User: How does this starting nanobody sit on its target, a kinesin light chain sequence from Prymnesiophyceae?

Target: MGARVHALFGSGRYSEALNVAEQQMRLLKESYGVSHHEYATAMNNVATLYQALGRYKEAEPLLLEASRIQERTLGNDHPHTVASLSNLATVYEAMGESARAAAMQKLVKEMKVTWEKKQKAASKGRR

Starting design: QVQLQESGGGLVQAGGSLRLSCAASERLDSDYSVGWFRQAPGREREFLAQIDWWLGSTYYAESVKDRTTISRDNAKNTVYLEMNNLNADDTGIYFCAAIRFGKFPIPPLFAYWGQGTQVTVSS

The two are predicted to dock like this:
């Protein structure tokens, strides 16, 4: 799914990668609907390409919505949710919104700690 | 604040391998990702590989993934790049860079850059 996008992205062909990623995002929306983690992954990919093109205002709503879908489907502190919010923090930094970036960075750090504690608790609970 | 220093560059024969190191001046926490980039004269910086410090996930540029390995040594606070089967197109300055909180290797978003190390591939 993402192989063509990753190849174009890795070679710095961001506009071409964006066109392909947007097409894939539309197809996944039609196939899985707007409440599926595969759609959220596609939104994150499109948002990352907007970031590479300096189009931060377009990236922000995609990262926010992707994170909400991931929270509902995978969990609040799931690594995919963390990734979407981590990218959102960099979008806020790039837009000069230092207070929002710092708040997001703090949240991301807390989420990582919570995830690690849940993994340790799950291991102990099986005993 | 984080300072990065690359080492291991130099002259390499075509068909040979490069092994580069990137030492960080401070301990990297789970919020960091470290990437390797390169730049040939007159060209834009090209992403090669990235490793995330939290879970150790790696990303590779499609053009080099079959011959490239990124790894780390947490105790030495160091990231490594190995690339095999070198050719003349691999000549350039190789940079390591770090970003806090970002996941994808977007060069404008990397906050900490090394000074680079020259790799020259001879025929």
């Amino acid at each position: 799914m993402g192989a063509r996008v990753h190849a174009l992205f890795g070679s710095g062909r961001y506009s071409e990668a964006l066109n392909v990623a947007e097409q894939q995002m539309r197809l996944l929306k039609e196939s899985y609907g707007v409440s599926h983690h595969e759609y959220a992954t596609a939104m994150n990919n499109v948002a990352t390409l907007y970031q590479a093109l300096g189009r931060y205002k377009e990236a922000e709503p995609l990262l926010l919505e992707a994170s909400r879908i991931q929270e509902r489907t995978l969990g609040n502190d799931h690594p995919h949710t963390v990734a979407s919010l981590s990218n959102l923090a960099t979008v806020y930094e790039a837009m000069g919104e230092s207070a929002r970036a710092a708040a997001m960075q703090k949240l991301v750090k807390e989420m990582k700690v919570t995830w690690e504690k849940k993994q340790k608790a799950a291991s102990k609970g099986r005993r | 604040q984080v300072q990065l220093q690359e080492s291991g560059g130099g002259l390499v024969q075509a068909g040979g391998s490069l092994r580069l190191s990137c030492a960080a001046s401070e301990r990297l926490d789970s919020d960091y990702s470290v990437g390797w980039f390169r730049q040939a004269p007159g060209r834009e910086r090209e992403f090669l590989a990235q490793i995330d410090w939290w879970l150790g996930s790696t990303y590779y540029a499609e053009s080099v993934k079959d011959r490239t390995t990124i790894s780390r040594d947490n105790a030495k606070n160091t990231v490594y790049l190995e690339m095999n089967n070198l050719n003349a197109d691999d000549t350039g300055i190789y940079f390591c860079a770090a970003i806090r909180f970002g996941k994808f290797p977007i060069p404008p978003l990397f906050a900490y850059w090394g000074q680079g190390t020259q790799v020259t591939v001879s025929s």

Model: It lies against a largely helical surface. In CDR1, D29 forms a salt bridge with target K109, D31 pairs with target K109 and K112, and S30 makes a backbone hydrogen bond to K112. In CDR2, W54 rests against target P79, V82, K112 and W115 and hydrogen-bonds to E116, while L55 also meets P79. In CDR3, R100 lies near the like-charged target K109, F101 touches target Q105, and I106 meets target F9 and T48. Binder K103 leans on target A83 and makes a backbone hydrogen bond to N87.

All structures and binding effects here are computed rather than measured, and may be mistaken.

User: True or false: with D31→K/K103→A, the binder no longer binds as well as the starting design.

Model: True, predicted binding is far weaker. The variant has no reliable pose. Lysine at 31 probably turns attraction to target K109 and K112 into repulsion, though shortening binder K103 may also matter.

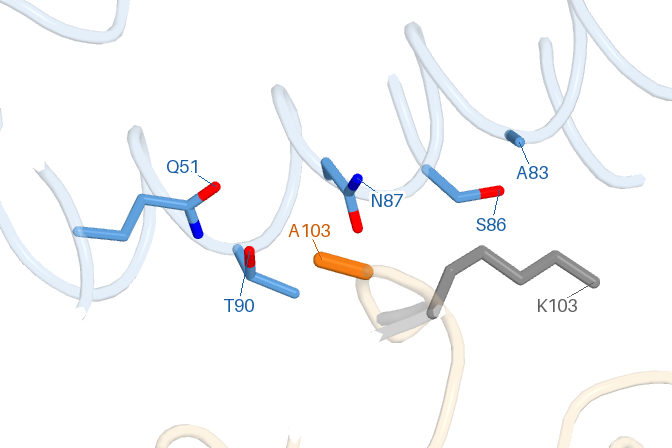
K103→A laid onto the earlier pose near target A83 and N87, with the old side chain gray, the new one orange and target residues blue. These views use one predicted model apiece and draw its polar contacts as dashes; the text follows the consensus of the predictions, so the two can differ.

User: How would F101→Q/K103→R change engagement with the target?

Model: It greatly weakens predicted engagement, leaving no convincing placement. Glutamine removes the ring against target Q105, and arginine puts a broader charged group near A83. Either mutation could be responsible.

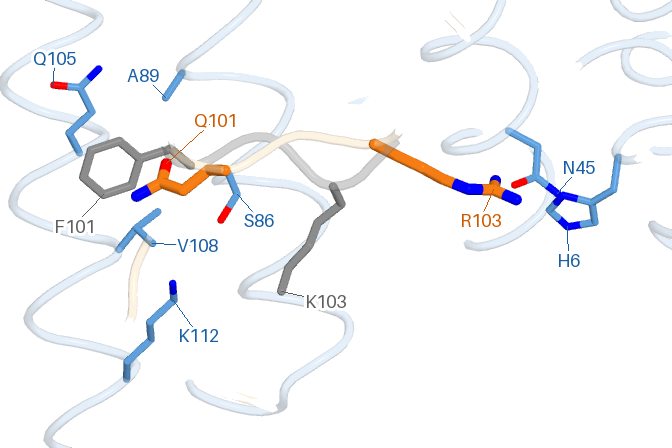
F101→Q/K103→R overlaid on the earlier pose, with target S86, Q105 and V108.

User: Suppose Y59→F/K103→G were present. Would this be a poorer binder?

Model: No, a better one in the predictions, and it becomes the working design. Binder Y59 has no steady partner, whereas F59, lacking the hydroxyl, settles against target H6. Glycine gives up the contact with target A83 but keeps the N87 backbone bond, which needs no side chain. Binder F101 also gains contact with target K109. Neither mutation can be credited alone.

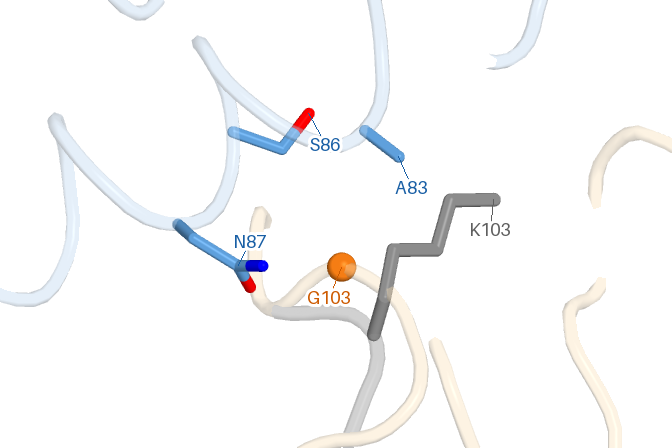
K103→G beside target A83, S86 and N87.

User: Does the working design bind better with F101→N/P108→I?

Model: No, it is predicted to bind far worse. Binder F101 lies against target Q105, V108 and K109, while the smaller, polar asparagine only grazes the surface. I108 reaches target T48 and N87, where proline merely brushes Y14. Losing the ring may outweigh that gain, or losing proline may disturb the loop.

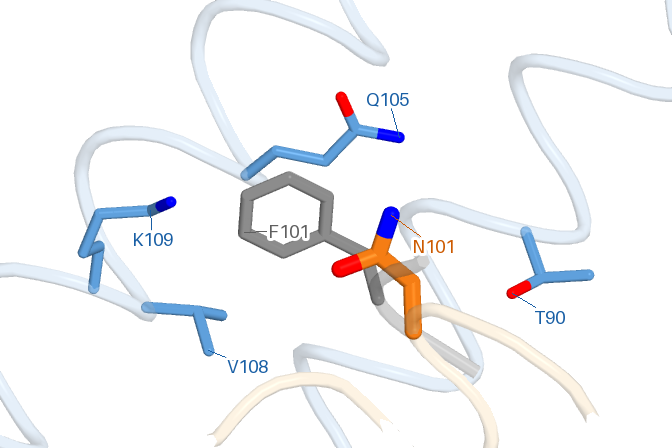
F101→N among target T90, Q105, V108 and K109.

User: G103→R: good idea or bad idea for binding?

Model: Bad idea; predicted binding drops. The backbone bond to target N87 survives, but binder F101 loses contact with target V108. This suggests that a long side chain here unsettles the neighbouring packing.

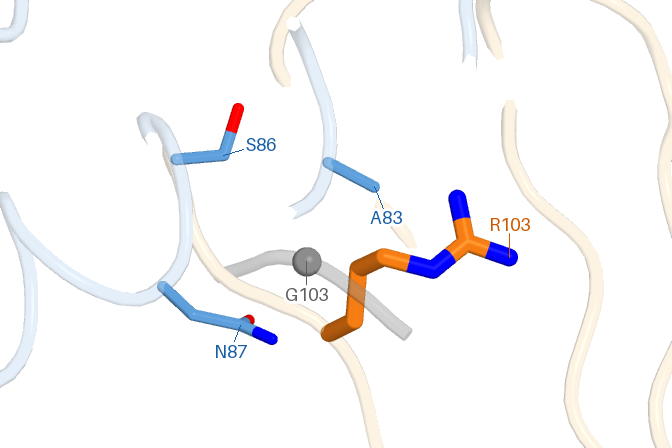
G103→R beside target A83, S86 and N87.

User: True or false: with G103→Q/P107→I, the binder falls behind the working design.

Model: True, modelled binding is much poorer, with no dependable pose. Binder G103 bonds to target N87, and P107 rests on target F9. Glycine permits unusual backbone angles and proline restricts them, so replacing both may reshape CDR3.

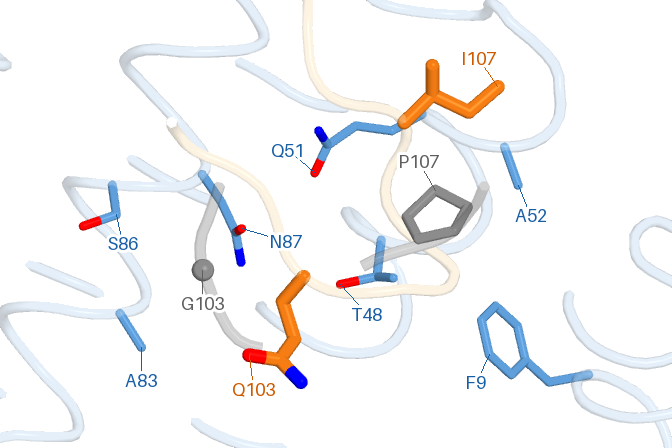
G103→Q/P107→I overlaid on the earlier pose, with target F9, T48 and N87.

User: How would D31→R/F104→N change engagement?

Model: It sharply weakens computed engagement, and no clear binding arrangement emerges. Arginine cannot replace aspartate's salt bridges to target K109 and K112, and binder F104 only skims target N44, A83 and N87. Repulsion would fit both positive replacements at 31, although neither comes alone.

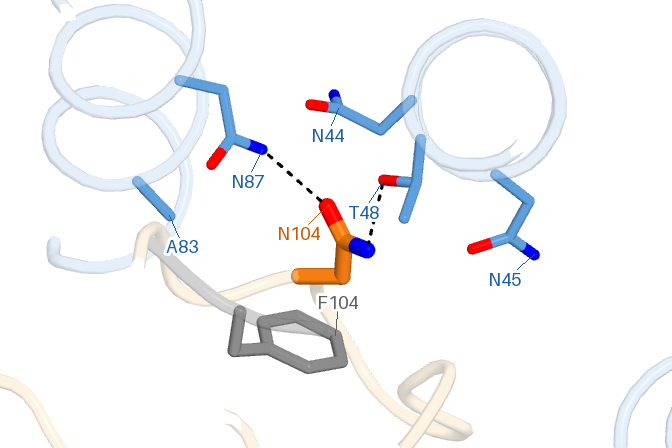
F104→N near target N44, A83 and N87.

User: Suppose W54→M/P108→Y were present. Would binding suffer?

Model: Yes, the predicted loss is large, and the variant cannot be placed with confidence. Methionine lacks the broad ring that covers target P79, V82, K112 and W115, and has no side-chain donor for E116. A bulky tyrosine replacing the proline near target Y14 could contribute too.

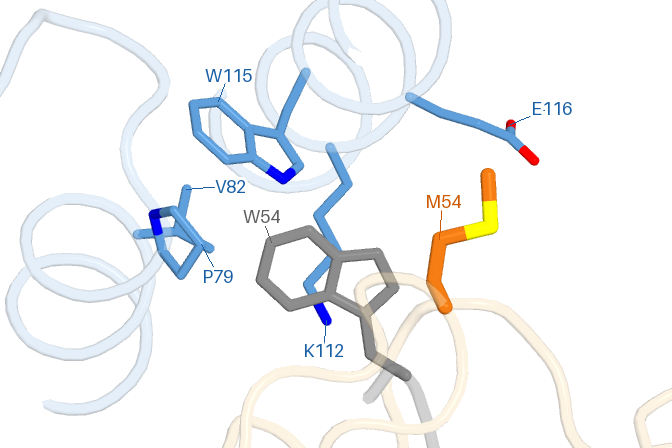
W54→M among target P79, V82, K112, W115 and E116.

User: Does it bind better with S30→G/P105→A?

Model: No, much worse by prediction, with no settled pose. Binder S30 bonds to target K112 through the backbone, and P105 only brushes target N44 and N45. These contacts do not readily explain so large a loss; looser loops might.

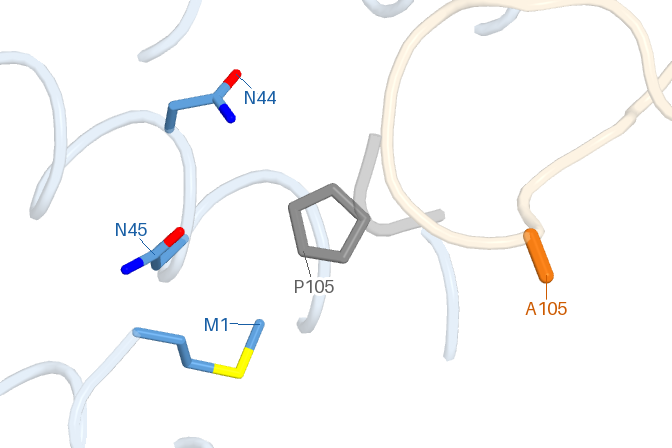
P105→A overlaid on the earlier pose, near target M1, N44 and N45.

User: I106→Y: good idea or bad idea?

Model: Good idea, predicted affinity rises, and this variant becomes the working design. Isoleucine by now only grazes target F9 and T48. Tyrosine instead nestles against T41, N44 and A83 and hydrogen-bonds to Q70, so a ring with a polar tip seems to suit this partly polar patch. Elsewhere, binder E44, P105 and L109 gain contacts with target R13, H80 and F9, respectively.

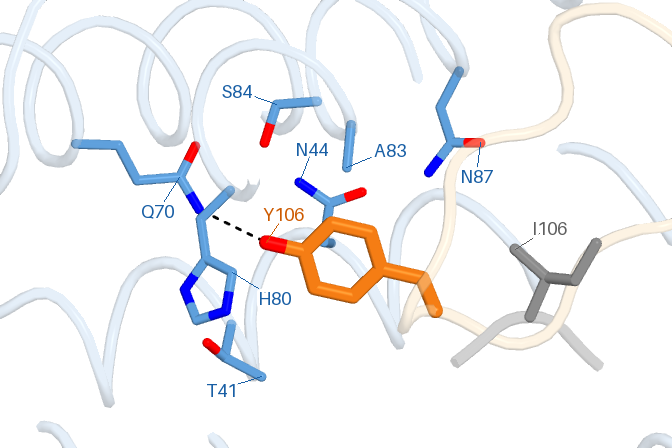
I106→Y with the old binder laid onto the new pose, near target T41, N44, Q70 and A83.

User: True or false: with F101→V/P105→G, it no longer binds as well.

Model: True, expected binding falls steeply, and the pose is uncertain. Valine probably cannot span target Q105, V108 and K109 as phenylalanine does, while glycine removes the proline ring resting on target H80.

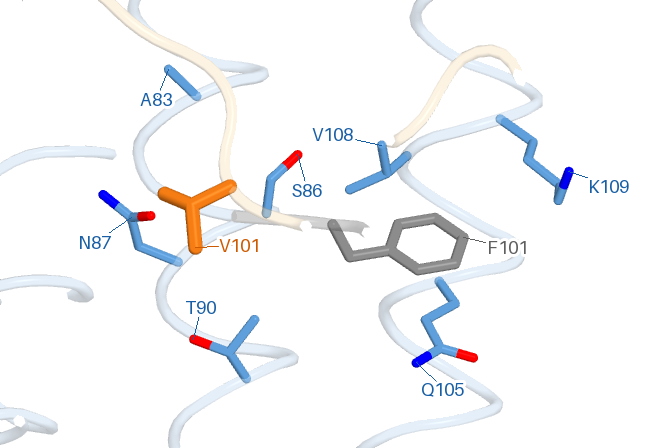
F101→V overlaid on the earlier pose, near target Q105, V108 and K109.

User: How would S30→Q/Y106→R change engagement?

Model: It weakens modelled engagement greatly, leaving no trustworthy pose. Flexible, charged arginine may fit poorly where tyrosine meets target T41, N44, Q70 and A83. Glutamine might also disturb the backbone bond to target K112.

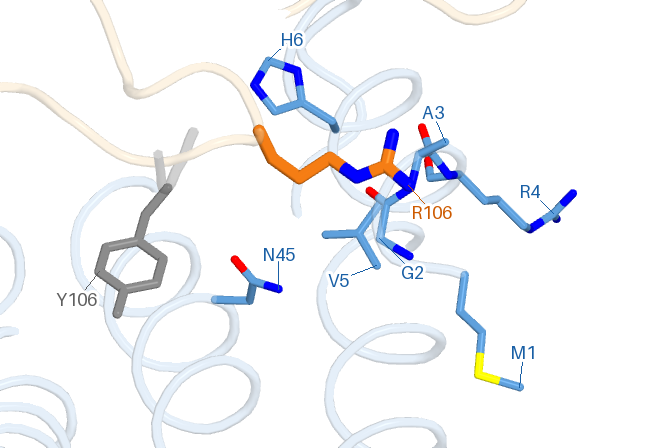
Y106→R overlaid on the earlier pose, with target R4, H6 and N45.

User: Suppose S30→D were present. Would this be a poorer binder?

Model: No, it is predicted to be about as good, and the working design keeps serine. The backbone bond to target K112 persists. Aspartate sits near the negative target E116, which may offset any attraction to the lysine.

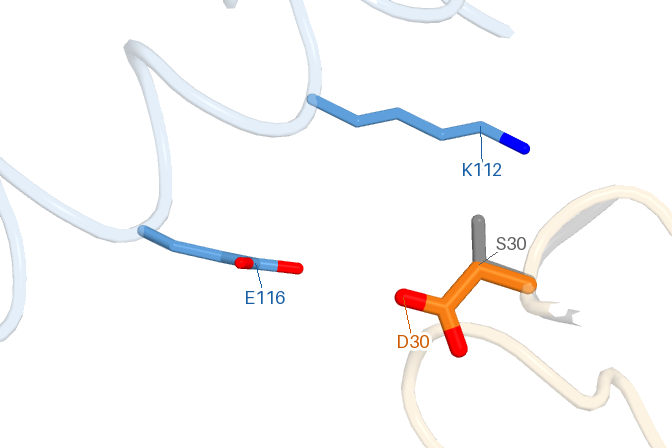
S30→D beside target K112 and E116.

User: Does it bind better with S30→D/W53→L?

Model: No, predicted binding is about the same, so the pair is not kept. D30 behaves as before, and neither tryptophan nor leucine at binder position 53 steadily touches the target. Binder E44 loses its packing against target R13 at no evident cost.

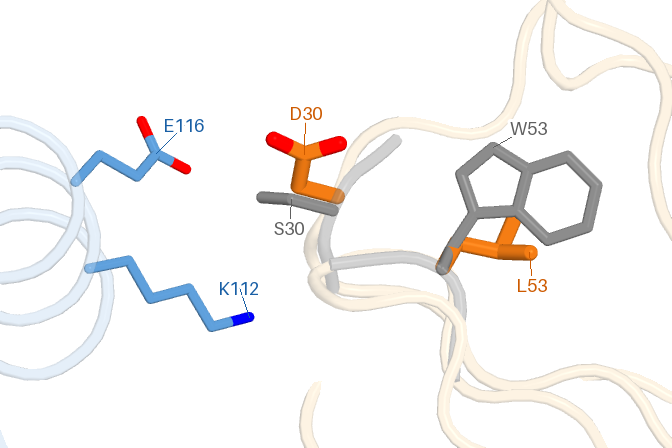
S30→D/W53→L with target K112 and E116.

User: P107→M/P108→G: good idea or bad idea?

Model: Neither, really. Computed binding holds steady, and the working design stays. Methionine preserves proline's contacts with target H6 and F9, while glycine gives up only a glancing touch on F9. Binder F101 loses target V108, so that loss alone need not be harmful.

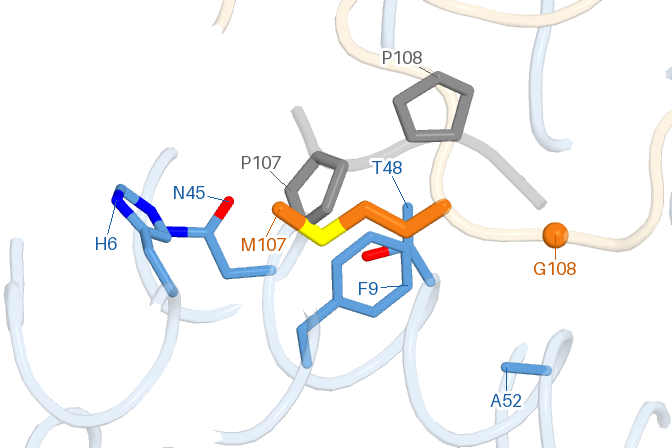
P107→M/P108→G near target H6, F9 and T48.

User: True or false: with Y106→S/P107→T, it binds less well than the working design.

Model: True, far less well in the predictions. Serine only brushes target H6 and N45, abandoning tyrosine's packing and its bond to Q70. Threonine trades target H6 and F9 for faint contact with T48 and L49. The pose shifts, with binder L55 gaining target W115 and binder F101 losing target V108. These small polar side chains probably cover too little surface.

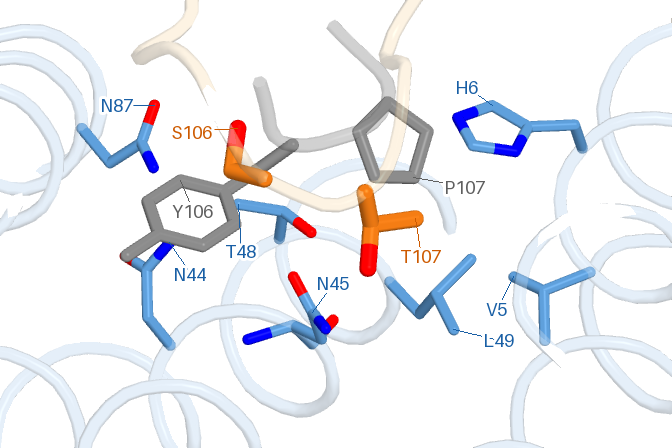
Y106→S/P107→T near target H6, N45, T48 and L49.

User: How would S30→D/A111→K change engagement?

Model: It strengthens predicted engagement, and both mutations enter the working design. D30 again keeps the backbone bond to target K112 and lies near E116. Binder A111 has no steady partner, while lysine just reaches target E93. Since S30→D alone changes little, the lysine probably makes the difference, perhaps through charge attraction, though so faint a contact does not fully explain it.

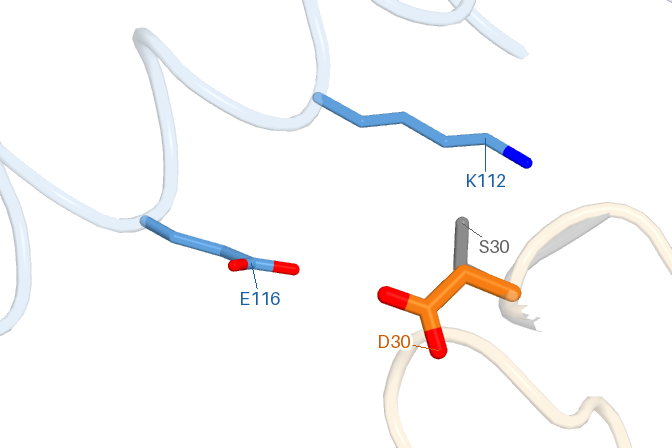
S30→D next to target K112 and E116.

User: Which design comes out best overall?

Model: The one carrying S30→D/Y59→F/K103→G/I106→Y/A111→K: QVQLQESGGGLVQAGGSLRLSCAASERLDDDYSVGWFRQAPGREREFLAQIDWWLGSTFYAESVKDRTTISRDNAKNTVYLEMNNLNADDTGIYFCAAIRFGGFPYPPLFKYWGQGTQVTVSS

It is predicted to bind far better than the start, with moderate confidence in the interface. Its framework also participates: F37 and F47 rest on target G10, E44 forms a salt bridge with target R13, and R45 makes a backbone hydrogen bond to target S11.

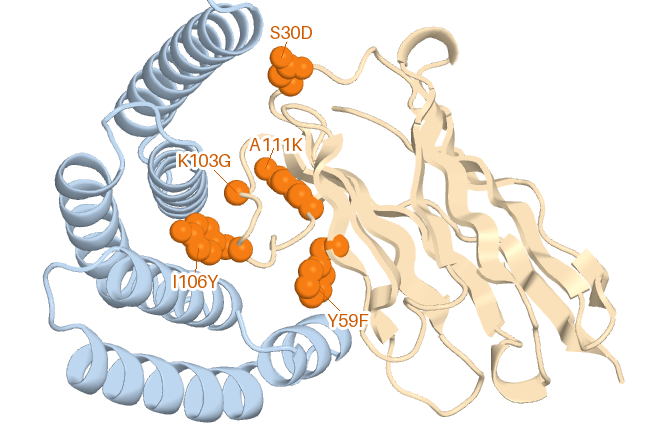
The final complex, with the target pale blue, the binder pale orange and side chains that differ from the start as orange spheres.

User: What does this target want from a binder?

Model: The predictions favor aromatic side chains on its helices: binder W54 against target P79, V82 and W115, binder F101 across target Q105, V108 and K109, and binder Y106 bonding to target Q70. They also favor an acidic residue at 31 facing target K109 and K112, and glycine at 103 beside target N87. Single mutations support Y106 and G103, while the other preferences are inferred from pairs.

Binder F59, P105 and K111 look worth keeping, along with a nonpolar side chain at 107 for target H6 and F9. Positions 53 and 108 tolerate at least some change. The predictions argue against positive charge at 31, long side chains at 103, and giving up the rings at 54, 101 or 106.